Nanobody substitutions against ribosomal protein L17

The target is 50S ribosomal protein L17 from unclassified Candidatus Omnitrophota.

Target sequence: MRHQKIKGKLGCATAQRKALIRSLVRGLIINRKVKLTLARAKQTKRVIDKLIDLAQNDEVKAQRLAFRLLQDRKIVYTLFREIAPKKIHSRLTHLPPRRGDGAKMAVLEL

Starting nanobody, numbered sequentially: QVQLQESGGGLVQPGGSLRLSCAASGTNSILFSMGWYRQAPGKERELVASINSRDKTKYAESVEGRFTISRDNVKNTLYLQMNSLKPEDTAMYYCRDDIFGSWGQGTQVTVSS

The two are predicted to dock like this:
């Protein structure tokens, strides 16, 4: 039995995961709050806290890096102008398990 | 990408004033880190003034104290107030989106007697 090489699938799954995390970080920046699974909250927290640290540096290079990650001009503007100056990392709060499947849940806030 | 259009150039006597405008249009045209640049005939394009995301400004030494850059994100417009103009300020003036490297078409400023 030959295992199939699914590098394209693995590449798609990696790209899909990156796109999901980008979307969650964008939503967090827009809405200042997002409810999601604990695992996704931890992943999203690592990214947004790094972006907040990056955005302490107001140089064009930092802005280009943030744009590569966020891919939206208004969201980058909000990060640099409104979120980063507060010098506060995101806050993760655990929630009760989700009904139905019992998934561990959290709220991530700015 | 934003599209940039400069205006407000013209002919002015030494000591005069002009206000340049750079209107941004297109999807998501909010102004971020922006700059005014100028190019005199036979010279390289040079930075005149810049403004970053937190309104920190920088000026070329040759214009400091005479020129003021500002940004209005309600109108999505970048400005350059130019006072005490000198013949050496004669150039084509361009606004630039410093994040993405987009340029306007330019507006001519000519300072002569």
């Amino acid at each position: 039995m030959r295992h199939q090489k699914i590098k394209g699938k693995l590449g798609c799954a990696t790209a899909q995961r990156k796109a999901l995390i980008r979307s969650l970080v964008r939503g967090l920046i827009i809405n200042r709050k997002v409810k999601l699974t604990l695992a996704r909250a931890k992943q999203t927290k690592r990214v947004i806290d790094k972006l907040i640290d990056l955005a302490q540096n107001d140089e064009v290079k930092a802005q280009r890096l943030a744009f590569r990650l966020l891919q939206d001009r208004k969201i980058v503007y909000t990060l640099f102008r409104e979120i980063a100056p507060k010098k506060i990392h995101s806050r993760l709060t655990h929630l009760p398990p989700r009904r139905g499947d019992g998934a561990k849940m959290a709220v991530l806030e700015l | 990408q934003v599209q940039l259009q400069e205006s407000g150039g013209g002919l002015v006597q030494p000591g005069g004033s002009l206000r340049l405008s750079c209107a941004a249009s297109g999807t998501n045209s909010i102004l971020f880190s922006m700059g005014w640049y100028r190019q005199a005939p036979g010279k390289e394009r040079e930075l005149v003034a810049s403004i970053n995301s937190r309104d920190k400004t920088k000026y070329a030494e040759s214009v400091e104290g005479r020129f003021t850059i500002s940004r209005d994100n309600v109108k999505n417009t970048l400005y350059l107030q130019m006072n005490s103009l000198k013949p050496e300020d004669t150039a084509m003036y361009y606004c630039r989106d410093d994040i993405f490297g987009s340029w306007g078409q330019g507006t001519q400023v000519t300072v002569s007697s």

All structures here are computed, so every effect on binding is a prediction rather than a measurement.

Trial 1. What does p.Ile30Gly in the binder's CDR1 do to the starting template?

Result: It is predicted to be harmful and is dropped. Ile30 rests against target Arg73, Lys74 and Tyr77, with a backbone hydrogen bond to Arg73. The variant cannot be placed reliably, perhaps because glycine removes that packing and loosens the loop.

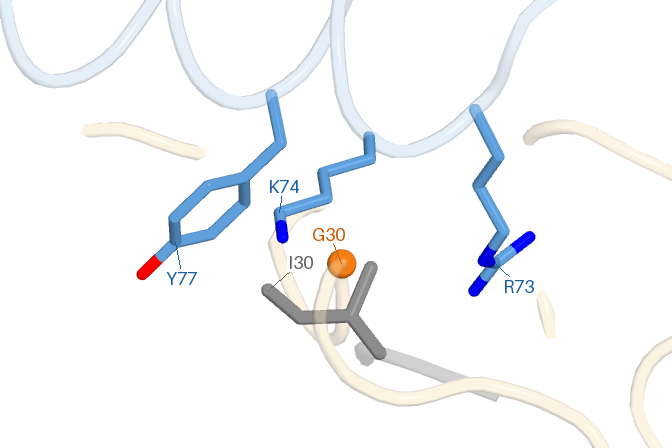
The p.Ile30Gly site, with the old side chain gray, the new residue orange, and target Arg73, Lys74 and Tyr77 blue. The close-ups each come from a single predicted structure, whose polar contacts are dashed; some don't hold up in repeat predictions, and the text doesn't count them.

Trial 2. How does p.Ser33Asn in CDR1 fare?

Result: It is predicted to be harmless but brings no gain, so the template stands. Both side chains hydrogen-bond to target Gln63, and added contact between binder Ser53 and target Tyr77 makes no evident difference.

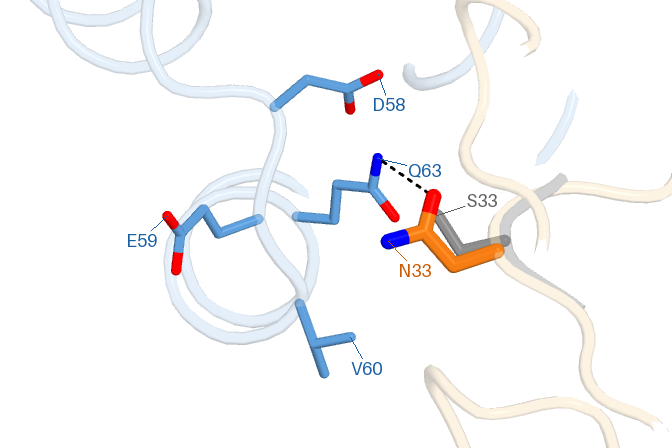
The p.Ser33Asn site beside target Val60 and Gln63.

Trial 3. Does p.Asp98Glu in CDR3 matter?

Result: The variant ranks about level, and Asp98 stays. Both residues bond to target Arg64 through their backbone, which may explain why length matters little, even though binder Arg96 no longer sits near that like charge.

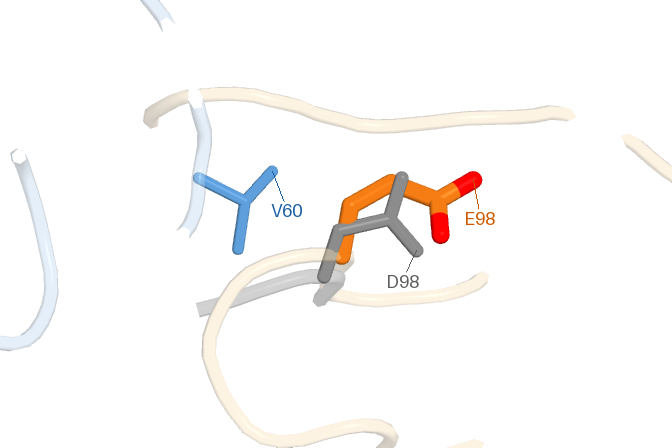
The p.Asp98Glu site near target Val60.

Trial 4. What follows from pairing p.Ser33Tyr in CDR1 with p.Ser53Lys in CDR2?

Result: The pair ranks lower and is discarded. In the template, Ser33 hydrogen-bonds to target Gln63, and the Ser53 backbone to target Arg81. The variant has no dependable placement; tyrosine's bulk or lysine's charge near Arg81 could be responsible.

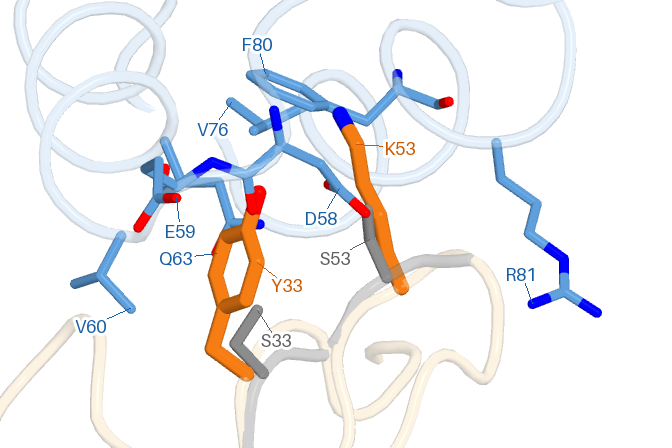
Substitutions p.Ser33Tyr and p.Ser53Lys laid onto the template's pose, near target Gln63 and Arg81.

Trial 5. What is the effect of p.Ser53Ile alone?

Result: It is predicted to strengthen binding greatly and enters the template. Isoleucine keeps the backbone bond to target Arg81 and adds packing against Gln63, Tyr77 and Phe80, suggesting that this partly aromatic patch suits a hydrophobic side chain. Binder Val60-facing contact also appears at Ile99, while binder Phe32 leaves target Gln63.

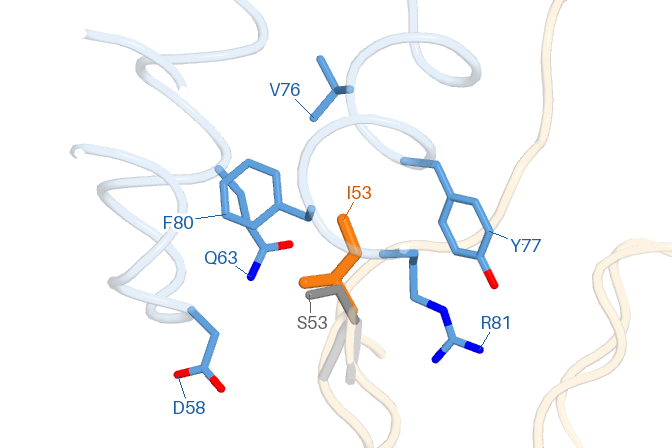
The p.Ser53Ile site among target Gln63, Tyr77, Phe80 and Arg81.

Trial 6. How do p.Arg54Trp in CDR2 and p.Ile99Val in CDR3 fare together?

Result: They rank higher, and both are kept. Arg54 bonds to the backbones of target Ala55 and Phe80; tryptophan retains the latter bond and lies against Gln56, Asn57, Asp58 and Phe80. Valine preserves isoleucine's contacts with target Val60, Gln63 and Arg64. The broad indole ring is thus the likelier contributor, although neither substitution is tested alone.

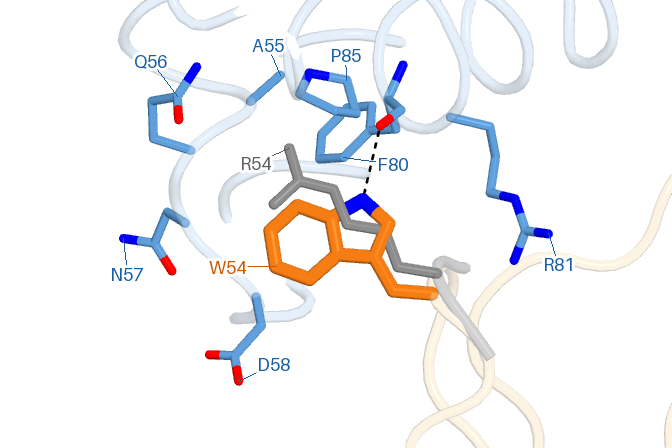
The p.Arg54Trp site beside target Gln56, Asn57, Asp58 and Phe80.

Trial 7. What about p.Asn52His in CDR2 with p.Asp98Met in CDR3?

Result: This variant is predicted to bind more weakly and is set aside. Asn52 only grazes target Asp58, whereas histidine presses against it and hydrogen-bonds to its backbone and to target Gln63. Binder Lys56 also gains a salt bridge to Asp58. Methionine, like aspartate, hardly reaches target Val60 and Arg64. These contacts do not explain the decline.

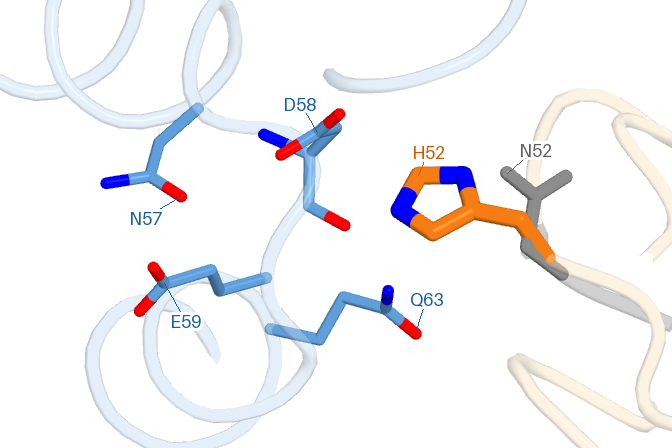
The p.Asn52His site near target Asp58 and Gln63.

Trial 8. What happens with p.Ser33Val in CDR1 and p.Val99Glu in CDR3?

Result: The pair ranks far lower and is not kept. Binder position 33 trades hydrogen bonds to target Gln63 for contact with Val60. Position 99 gives up packing against target Val60, Gln63 and Arg64, and its backbone bond to Arg64, for a salt bridge to Arg73. The new charge pair apparently cannot repay these losses.

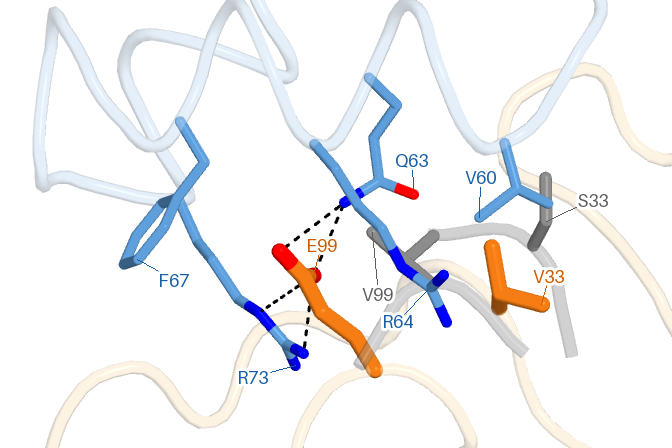
Substitutions p.Ser33Val and p.Val99Glu with target Val60, Gln63, Arg64 and Arg73.

Trial 9. How does the template respond to p.Asn28Lys and p.Phe32Tyr in CDR1 plus p.Ile53Thr and p.Asp55Lys in CDR2?

Result: The set is predicted to be very harmful and is dropped. No reliable pose emerges. In the template, Asn28 touches target Asp72, Arg73 and Lys74, Phe32 and Ile53 both meet target Tyr77, and Asp55 pairs with target Arg81. Lysines near these basic residues may be repelled, and the added hydroxyls may disturb nonpolar packing.

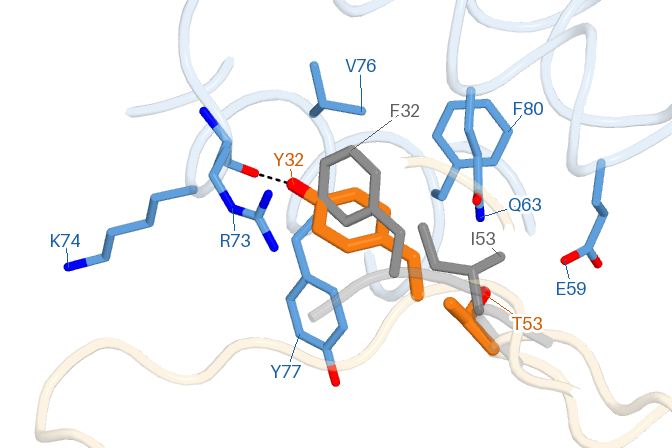
Substitutions p.Phe32Tyr and p.Ile53Thr near target Val76, Tyr77 and Phe80.

Trial 10. What comes of p.Ile53Trp in CDR2 with p.Val99Tyr in CDR3?

Result: Binding is predicted to weaken sharply, so the template stays. Ile53 and Val99 both already lie against target Gln63 and its surroundings. The variant finds no convincing placement, plausibly because one or both rings are too large.

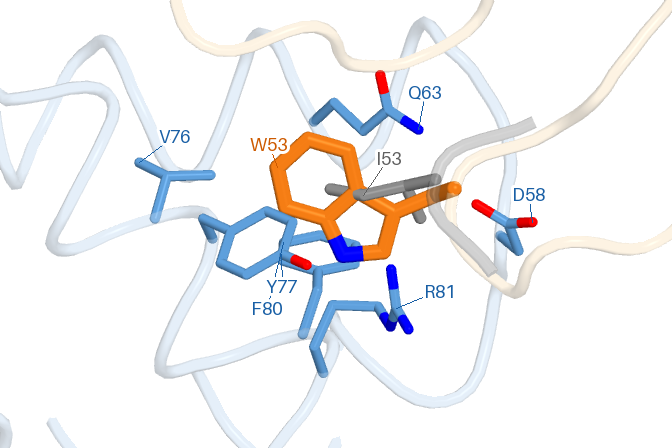
The p.Ile53Trp site among target Gln63, Tyr77 and Phe80.

Trial 11. Where does a variant with p.Phe32Leu, p.Ile53Ser, p.Trp54Arg and p.Asp98Glu, spanning all three CDRs, rank?

Result: It ranks lower and is discarded. Leu32 keeps target Val76 and Tyr77 but loses Gln63 and Arg73. Ser53 replaces packing with hydrogen bonds to target Asp58 and Gln63, Arg54 gains hydrogen bonds but leaves target Gln56 and Asn57, and the Glu98 backbone bonds to target Arg64. The extra polar contacts seem a poor exchange for the lost packing.

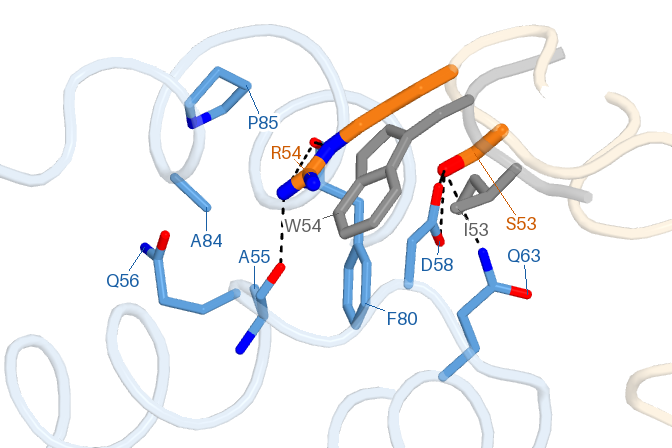
Substitutions p.Ile53Ser and p.Trp54Arg near target Asp58, Gln63 and Phe80.

Trial 12. Does the isomer swap p.Ile53Leu in CDR2 make a difference?

Result: It is predicted to weaken binding, so isoleucine remains. Leucine reaches the same target residues, Gln63, Tyr77, Phe80 and Arg81, but binder Phe32 loses contact with Tyr77. Side-chain branching therefore appears to matter as well as hydrophobicity.

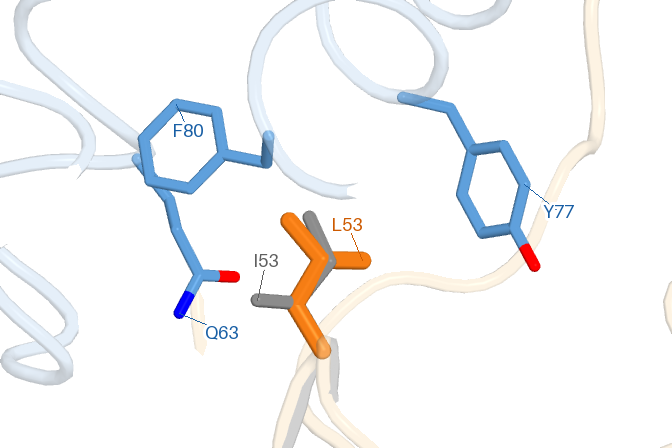
The p.Ile53Leu site with target Gln63, Tyr77 and Phe80.

Trial 13. What do p.Asn28Gly and p.Ile30Phe in CDR1, p.Asn52Ser in CDR2 and p.Gly101Glu in CDR3 do together?

Result: The variant is predicted to bind more tightly and becomes the template. Glu101 forms a salt bridge and packs with target Arg64, where glycine has no lasting contact. Ser52 turns a glancing contact with target Asp58 into packing and a hydrogen bond. Phe30 still lies against target Lys74 and Tyr77 but lacks the backbone bond to Arg73, and Gly28 surrenders the bonds to target Asp72 and Lys74.

Nearby, binder Ile53 shifts its packing from target Tyr77 to Asp58 and Arg81, and binder Trp54 stops resting against target Phe80. The gains at positions 52 and 101 may outweigh the losses, but no single substitution can be credited.

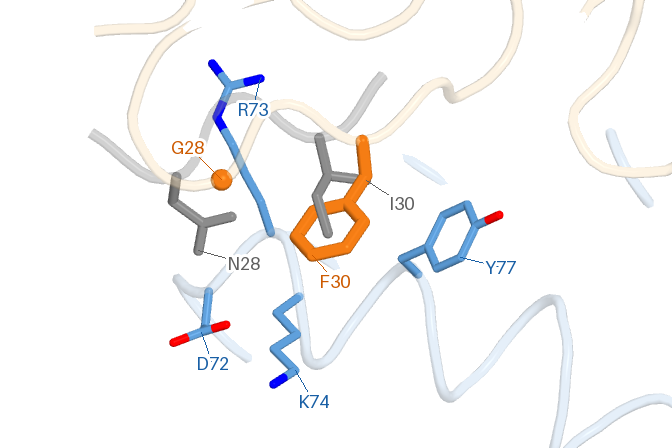
Substitutions p.Asn28Gly and p.Ile30Phe beside target Asp72, Arg73, Lys74 and Tyr77.

Trial 14. How does p.Lys56Arg in CDR2 compare?

Result: The ranking is essentially unchanged, and lysine stays. Arginine forms a salt bridge with target Asp58, which lysine only brushes. The cost of shedding water and fixing a flexible side chain may cancel the attraction.

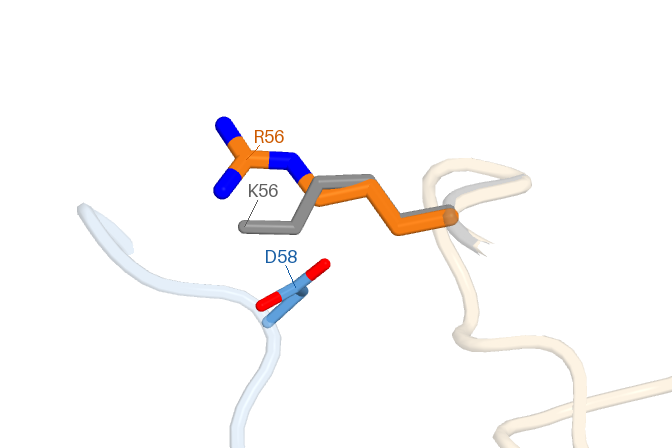
The p.Lys56Arg site beside target Asp58.

Trial 15. What is the combined effect of p.Phe30Glu, p.Phe32Gln, p.Ile53Asn and p.Phe100Tyr across the three CDRs?

Result: The design ranks far lower and is dropped. Glu30 and Gln32 retain only target Tyr77, losing Lys74, Arg73 and Val76 between them. Asn53 makes backbone bonds to target Asp58 and Arg81 but none of isoleucine's packing, while Tyr100 preserves contact with target Phe67 and Arg73. Lost nonpolar surface in CDR1 and CDR2 is the likely cause.

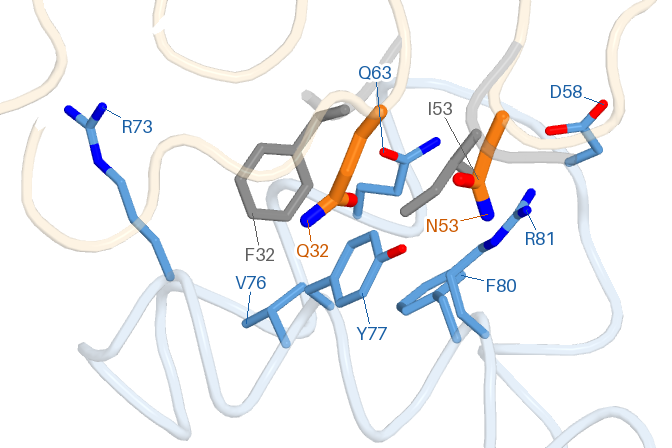
Substitutions p.Phe32Gln and p.Ile53Asn near target Val76, Tyr77 and Phe80.

Trial 16. What does p.Ile53Ser in CDR2 do by itself?

Result: It is predicted to be very harmful, and the template stands. Serine keeps the backbone bond to target Arg81 and hydrogen-bonds to Gln63, but packing against Asp58, Gln63, Phe80 and Arg81 disappears. Binder Ser52 and Trp54 also lose packing with target Asp58 and Asn57, respectively, although Trp54 gains target Ala55. This mirrors trial 5 and suggests that filling the site matters more than adding a hydrogen bond.

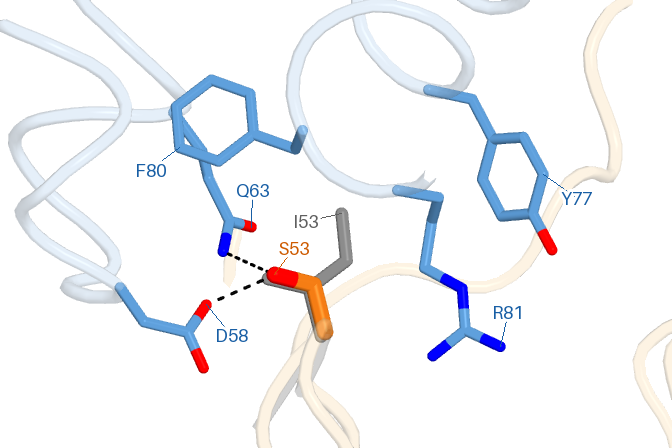
The p.Ile53Ser site among target Asp58, Gln63, Phe80 and Arg81.

The best design is the template from trial 13, which ranks far higher than the start and has a confidently modeled interface. It carries p.Asn28Gly, p.Ile30Phe, p.Asn52Ser, p.Ser53Ile, p.Arg54Trp, p.Ile99Val and p.Gly101Glu.

Final sequence: QVQLQESGGGLVQPGGSLRLSCAASGTGSFLFSMGWYRQAPGKERELVASISIWDKTKYAESVEGRFTISRDNVKNTLYLQMNSLKPEDTAMYYCRDDVFESWGQGTQVTVSS

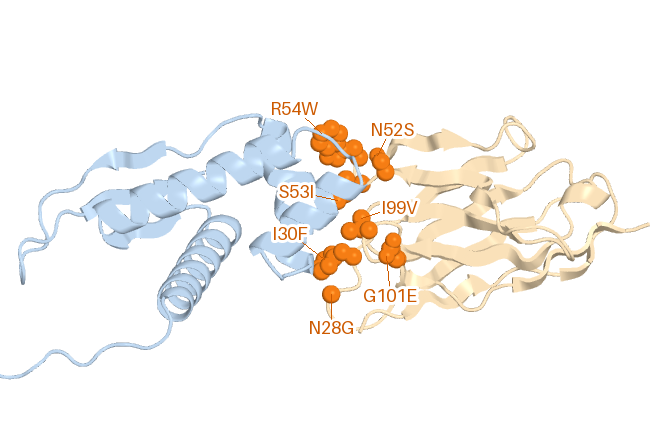
The final complex, with the target pale blue, the binder pale orange and side chains that differ from the start as orange spheres.

The predictions most clearly favor isoleucine at binder position 53, against target Gln63 and Phe80; serine ranks far lower there, and even leucine falls short. With less direct evidence, they favor hydrophobic residues at binder positions 30 and 32 around target Tyr77, tryptophan at 54 along target Gln56 to Asp58, and a compact aliphatic residue at 99 by target Gln63 and Arg64. Position 100 meets target Phe67 and Arg73, though only aromatic rings are tried there.

Around this packing, the favored design places binder Ser33 against target Gln63 and Ser52 against target Asp58, with binder Asp55 and Glu101 opposite target Arg81 and Arg64. The predictions disfavor combinations that put large rings at 53 and 99, bring lysine near target Arg81, or exchange nonpolar packing for polar contacts. An extra hydrogen bond or salt bridge is not, by itself, a reason to expect tighter binding.